User: The target is the bacterial ribonuclease VapC.

Target sequence: MPLFDTDVLIDILRGKAGAKEAVLKYSGMENLISVITYGEILFGMREHEDEKTLMFLNAFKTVGVEKETAEIALDIKRRSKGHSLELYDCLIAAIAIKRNIPLITRNKKHYPDKRVRVITPEY

Starting minibinder: SDREEFFKLLKKIMENFLMKAMEKYIRSEEEGEKGEEEEKKEKAEKNLDDIIEKYIFMRRLMPRFARGEISEEELMKQIKEVLSQ

The two are predicted to dock like this:
């Protein structure tokens, strides 16, 4: 039951060579995206776009921010004082940590917290 | 440059906005755990979802501004509108 980061989904949507196969290799019974990833892609759509994009997003289960998720994200942000982590990445990391699931991303350097199990697809 | 300094300031404002909302949400959940404020808990949950949506929307404006797709004036207008809600 993996959590897919925004970057790999955008690569699939843009048709980057090999992205779909390499990323979906890690698919499980349930495939998760954060509400942050959902919103990033949804708000990035243009007018008259994009039933294709919505159908793609709806193939994933969207997970939100709960109290523990918010607490973990704030902890990561505060502890990263010298690393300039964006709160966006802290929220995604917090979801992966709380649910004890791997994060599928090509932005490994954005997730230095050792509690996050990062899987980096190659394409 | 002044553009880079403006961009950094704006990111900081947006992050502070979201962090404060998350802290309020956490405090509201602690009050709701006493079982006395079900309506208050529901309102706090709506507020957090709304604030996350606003944060994502504002965050999506930044690369458009950086690429020159929207002006600084339009960026400030959109952000002021979001923050006033």
């Amino acid at each position: 039951m993996p959590l897919f980061d925004t970057d790999v989904l955008i690569d699939i949507l843009r048709g980057k060579a090999g992205a779909k196969e390499a990323v979906l290799k890690y698919s499980g019974m349930e495939n998760l995206i954060s509400v942050i990833t959902y919103g990033e892609i949804l708000f990035g759509m243009r007018e008259h776009e994009d039933e294709k994009t919505l159908m793609f997003l709806n193939a994933f289960k969207t997970v939100g921010v709960e109290k523990e998720t918010a607490e973990i994200a704030l902890d990561i942000k505060r502890r990263s004082k010298g690393h300039s982590l964006e709160l966006y990445d802290c929220l995604i990391a917090a979801i992966a940590i709380k649910r004890n699931i791997p994060l599928i991303t090509r932005n490994k350097k954005h997730y230095p917290d050792k509690r996050v199990r990062v899987i980096t697809p190659e394409y | 440059s002044d553009r880079e300094e403006f961009f950094k300031l704006l990111k900081k404002i947006m992050e502070n906005f979201l962090m404060k909302a998350m802290e309020k949400y956490i405090r509201s959940e602690e009050e709701g755990e006493k079982g006395e404020e079900e309506e208050k808990k529901e309102k706090a949950e709506k507020n957090l979802d709304d604030i996350i949506e606003k944060y994502i929307f504002m965050r999506r404006l930044m690369p458009r501004f950086a690429r020159g797709e929207i002006s600084e004036e339009e960026l400030m207008k959109q952000i002021k509108e979001v923050l006033s809600q």

All structures and effects here come from computation, not experiment.

What does the binder swap D49->N do? D49, in helix 2, has no steady contact with the target.

Reply: It is predicted to stabilize the complex greatly. N49 rests on the target's loop at G64 and hydrogen bonds to the V65 backbone. An amide can donate a hydrogen bond where a carboxylate cannot, which may explain the gain. This mutant becomes the current lead.

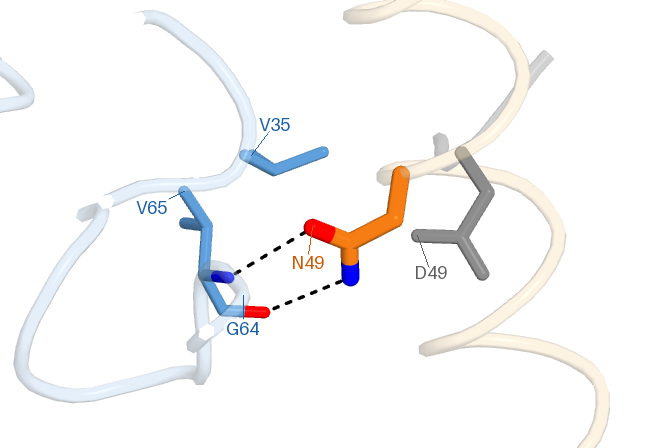
D49->N beside target V35, G64 and V65, with the old side chain gray, the new one orange and the target blue. Throughout, dashed lines are the polar contacts of just the one model drawn; the text goes by what most predictions agree on, which may be fewer bonds.

User: What about R59->K in helix 2? R59 forms a salt bridge with the target's E40, and both hydrogen bonds to and lies against its Y88.

Reply: That is expected to hurt. K59 keeps the salt bridge and packing but loses the hydrogen bond. Lysine probably cannot serve both partners as arginine's broad guanidinium does.

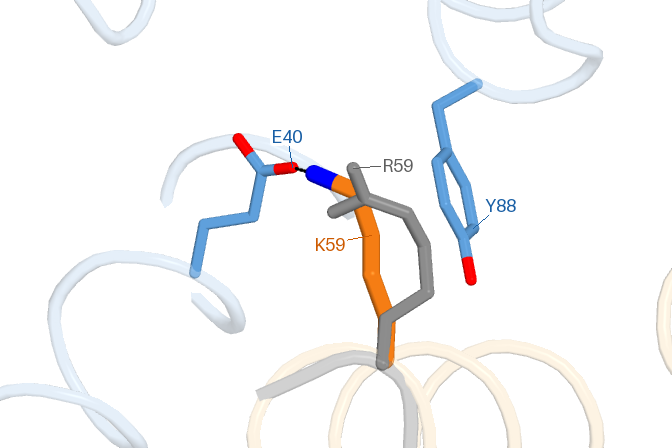
R59->K with target E40 and Y88.

User: Y25, in helix 1, lies against the target's E66 and K67 and hydrogen bonds to the K67 backbone. How does Y25->F fare?

Reply: The swap is predicted to be neutral, so Y25 stays. F25 touches both residues without the hydrogen bond, suggesting that the hydroxyl adds little.

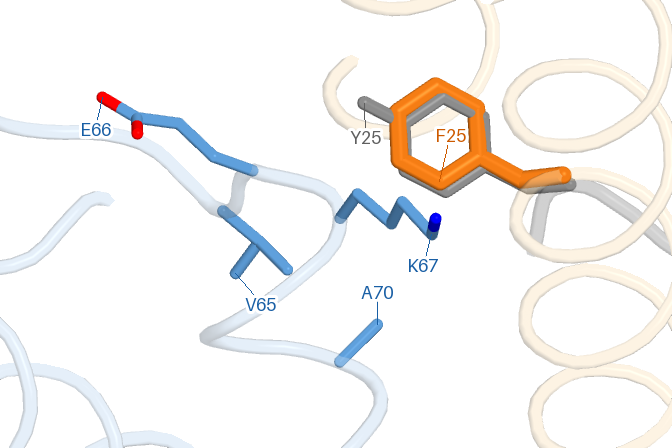
Y25->F with target V65, E66, K67 and A70.

User: And F57->N? This helix 2 ring sits against the target's F43.

Reply: The prediction is a strongly destabilized complex. N57 still reaches F43, but a small polar amide is probably a poor substitute for an aromatic partner.

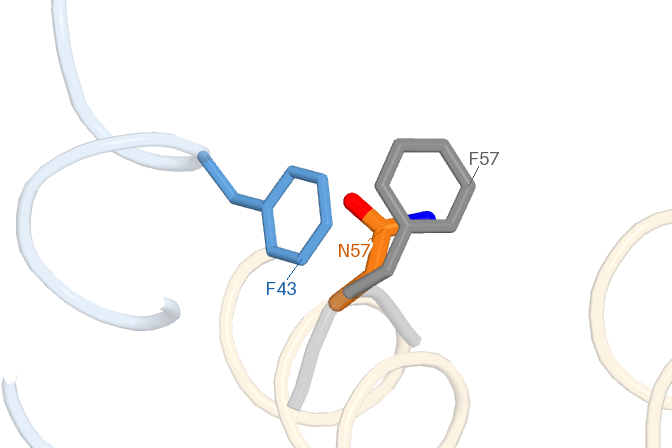
F57->N with target F43.

User: What happens with N49->H, at the residue that meets the target's G64 and V65 backbone?

Reply: It is predicted to be deleterious. H49 hardly reaches either residue, and the backbone hydrogen bond is gone, as is the one from binder R59 to target Y88. Asparagine's size and geometry seem to suit this loop better than a ring does.

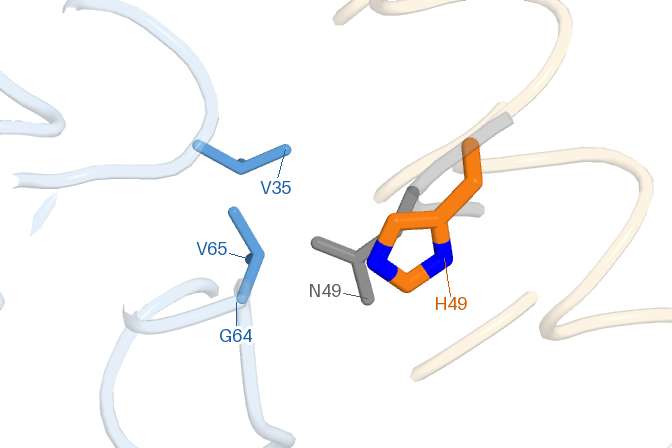
N49->H with target V35, G64 and V65.

User: Consider K11->H/E29->Q/P63->L. In helix 1, K11 forms a salt bridge with the target's E86 and E29 touches its K67. P63, in helix 2, has no steady contact.

Reply: Together they are expected to help, and all three enter the current lead. H11 hydrogen bonds to E86, Q29 stays on K67, and L63 also lacks a steady contact. Binder Y25 and I26 add contacts with target A70 and K67, respectively. Removing a proline might steady the helix, but no single swap can be credited.

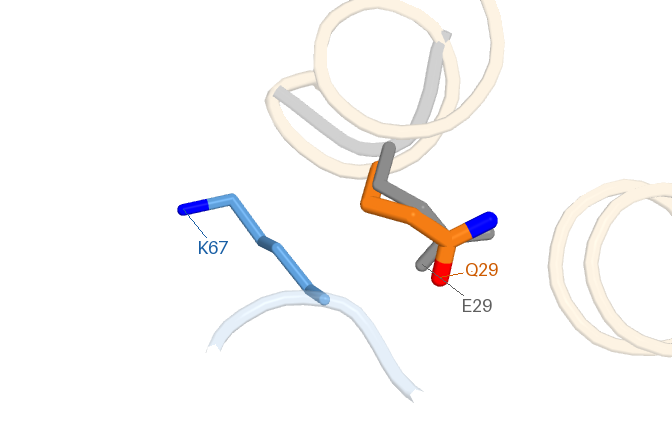
E29->Q with target K67.

User: L48, in helix 2, leans on the target's V65. What does L48->Q do?

Reply: It is expected to hurt badly. Q48 only grazes V65. A polar group likely spoils this hydrophobic contact, and it may disturb the binder's own packing too.

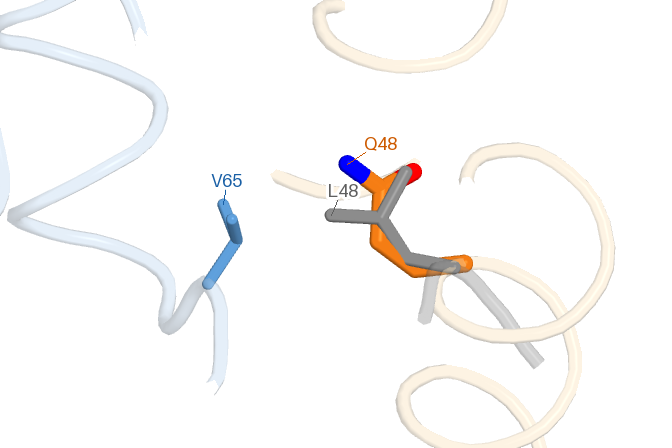
L48->Q with target V65.

User: How about E53->S, where helix 2 touches the target's V35?

Reply: No real change is predicted, and E53 stays. S53 makes scant contact with target V35 and F43, while binder I52 picks up target I36. The glutamate's contact appears dispensable.

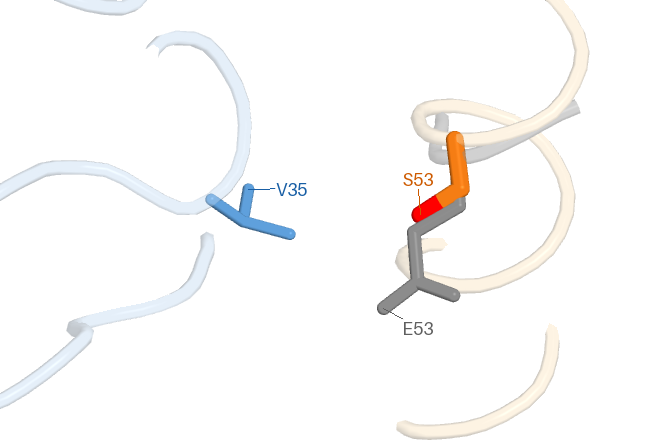
E53->S with target V35.

User: Take E15->Q/Y25->M/R59->I. E15, in helix 1, forms a salt bridge with the target's K77, sits near its like-charged E86, and touches L87 while hydrogen bonding to its backbone. Y25 covers target E66, K67 and A70, and R59 now engages Y88.

Reply: This mutant is predicted to destabilize the complex severely. Its placement on the target is too uncertain for new contacts to be read. Removing two charges and an aromatic ring across both helices may be too much, but their shares cannot be separated.

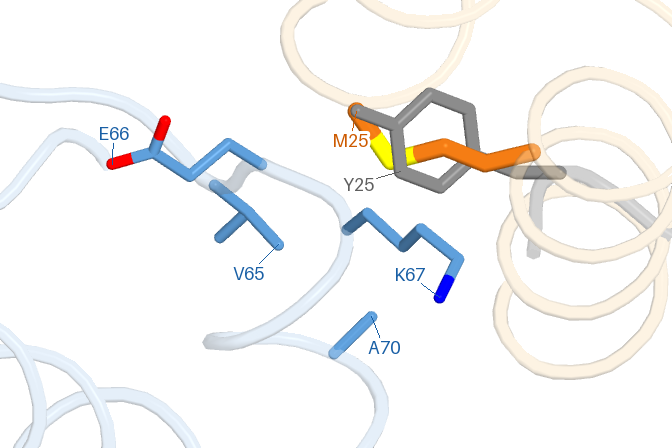
Y25->M, overlaid on the current lead's pose, with target V65, E66, K67 and A70.

User: E45, in helix 2, rests against the target's E66. What is the effect of E45->L?

Reply: A deleterious one is predicted. L45 leaves E66 and just brushes target V65, and binder H11 loses its hydrogen bond to target E86. The leucine may be left exposed, though the contacts give no clear explanation.

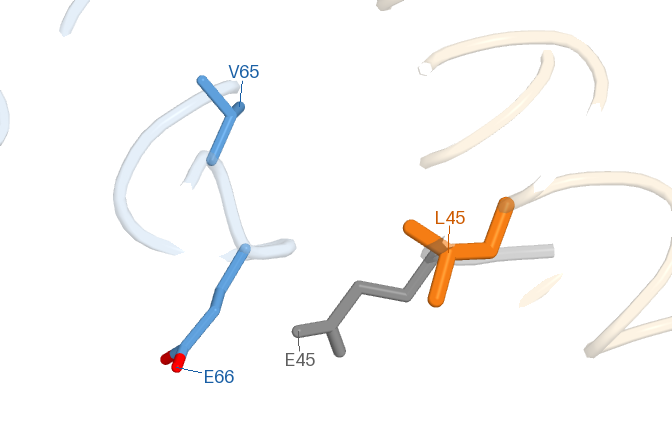
E45->L with target V65 and E66.

User: What about Y25->W/I26->V/I56->V? Y25 covers the target's E66, K67 and A70, and its neighbor I26 touches K67, A70 and E71. In helix 2, I56 meets target I36, G39 and E40.

Reply: The combination is expected to hurt. W25 loses A70 and the K67 backbone hydrogen bond, V26 keeps only E71, and V56 adds target F43. Thinner packing along helix 1 is a plausible cause, but this mutant isolates none of the swaps.

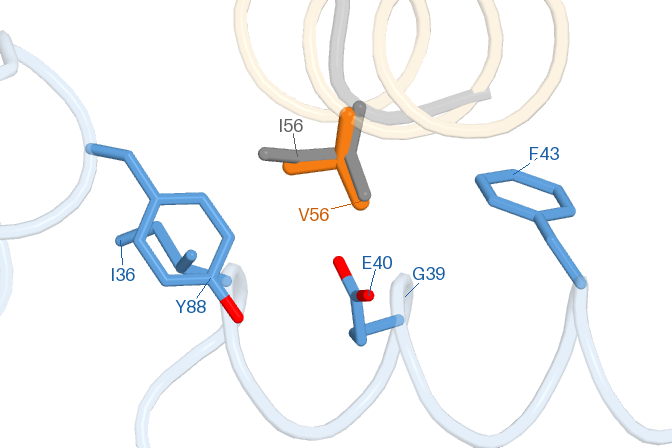
I56->V with target I36, G39, E40, F43 and Y88.

User: M19, in helix 1, nestles among the target's L74, K77 and L87. How does M19->W do?

Reply: It is predicted to destabilize the complex. W19 keeps L74 and K77 but trades L87 for R78. Flexible methionine probably fits between the leucines better than a bulky, rigid ring.

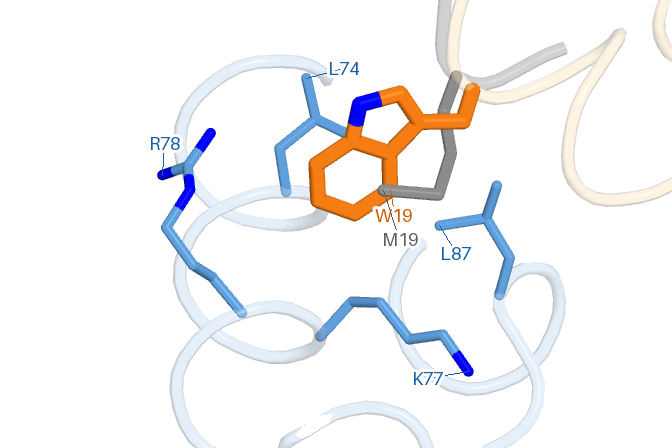
M19->W with target L74, K77, R78 and L87.

User: And M19->R/Y25->W/R59->E? These residues meet the target's L74, K77 and L87, its E66, K67 and A70, and its Y88, respectively.

Reply: The set is predicted to be highly deleterious. R19 retains only L74 and W25 only K67, although E59 still packs against and hydrogen bonds to Y88. Binder M22 also loses target L87. Placing R19 near the target's positive K77 and E59 near its negative E40 could cause repulsion, but no one swap can be blamed.

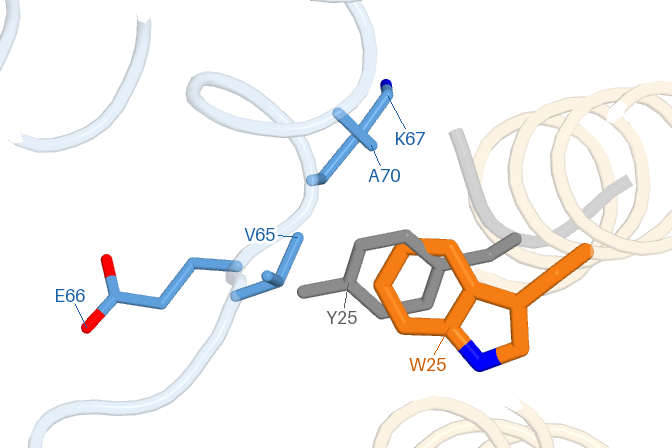
Y25->W with target V65, E66, K67 and A70.

User: E23, in helix 1, forms a salt bridge with the target's R78. What does E23->R do?

Reply: The charge reversal is predicted to be neutral, so E23 remains. R23 loses the bridge and merely skims target L74. That ion pair may be exposed enough to water to contribute little.

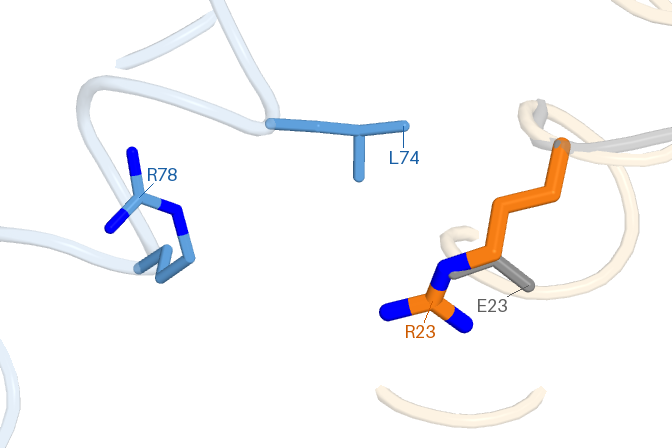
E23->R with target L74 and R78.

User: What about I56->V alone, at the contact with the target's I36, G39 and E40?

Reply: This is predicted to be beneficial, and it joins the current lead. V56 keeps those contacts and adds target F43. Binder I52 now reaches target I36, and binder Y55 hydrogen bonds to the target's Y88 backbone. A smaller side chain may let helix 2 settle more snugly. This also points to Y25->W, I26->V or both as the trouble in the earlier triple mutant.

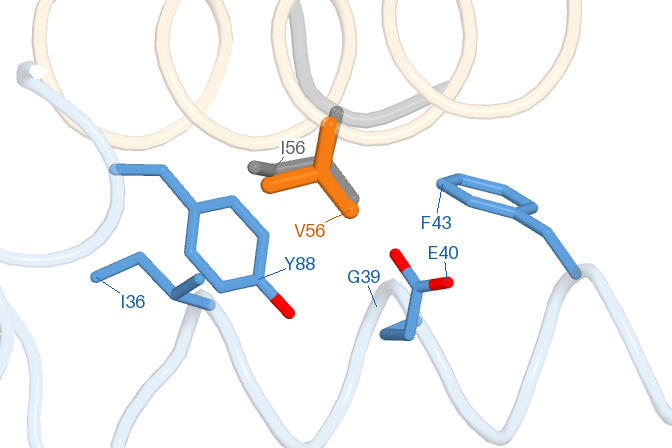
I56->V with target I36, G39, E40, F43 and Y88.

User: How does Y25->F fare in this background? Y25 touches the target's E66, K67 and A70 and hydrogen bonds to the K67 backbone.

Reply: Again it is expected to make little difference, and Y25 is kept. F25 touches all three residues without the hydrogen bond, so the ring seems to matter more than the hydroxyl.

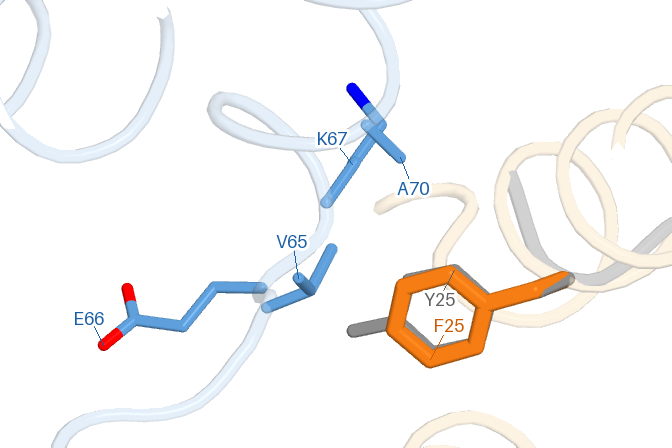
Y25->F with target V65, E66, K67 and A70.

User: Which design is best overall?

Reply: The one carrying K11->H/E29->Q/D49->N/I56->V/P63->L. It is predicted to form a far more stable complex than the starting binder, and its interface is modelled with confidence.

Final sequence: SDREEFFKLLHKIMENFLMKAMEKYIRSQEEGEKGEEEEKKEKAEKNLNDIIEKYVFMRRLMLRFARGEISEEELMKQIKEVLSQ

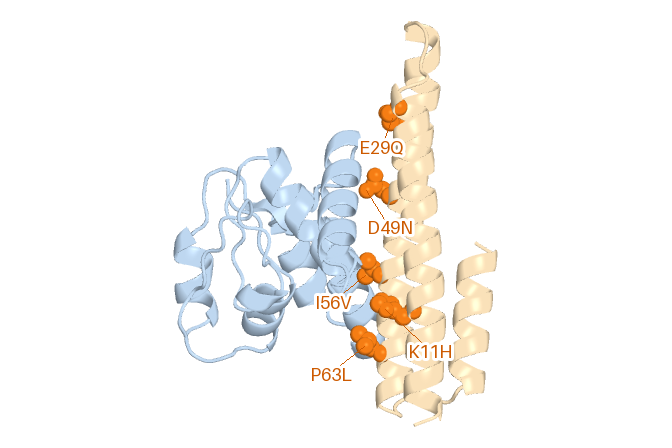
The final complex, with the target pale blue, the binder pale orange and the changed side chains as orange spheres.

User: What does this target want from a binder?

Reply: The predictions favor two helices with well-fitted nonpolar side chains and a few precise polar contacts.

On binder helix 1, L18, M19, M22 and I26 cover the target's patch of A70, L74, L87 and L91, with methionine preferred over tryptophan at 19. Tyrosine or phenylalanine serves at 25, against target E66 and K67. Binder E15 pairs with target K77, though it is never changed alone.

On binder helix 2, the predictions favor asparagine at 49 for the target's V65 backbone, leucine at 48, compact valine at 56 against target G39, and phenylalanine at 57 against target F43. Arginine beats lysine at 59, where it meets target E40, E86 and Y88, and binder R60 and R64 add salt bridges to the same acidic face.

Binder positions 23 and 53 appear tolerant. The predictions argue against polar amides at 48 or 57, aspartate or histidine at 49, leucine at 45, and a bulky ring at 19.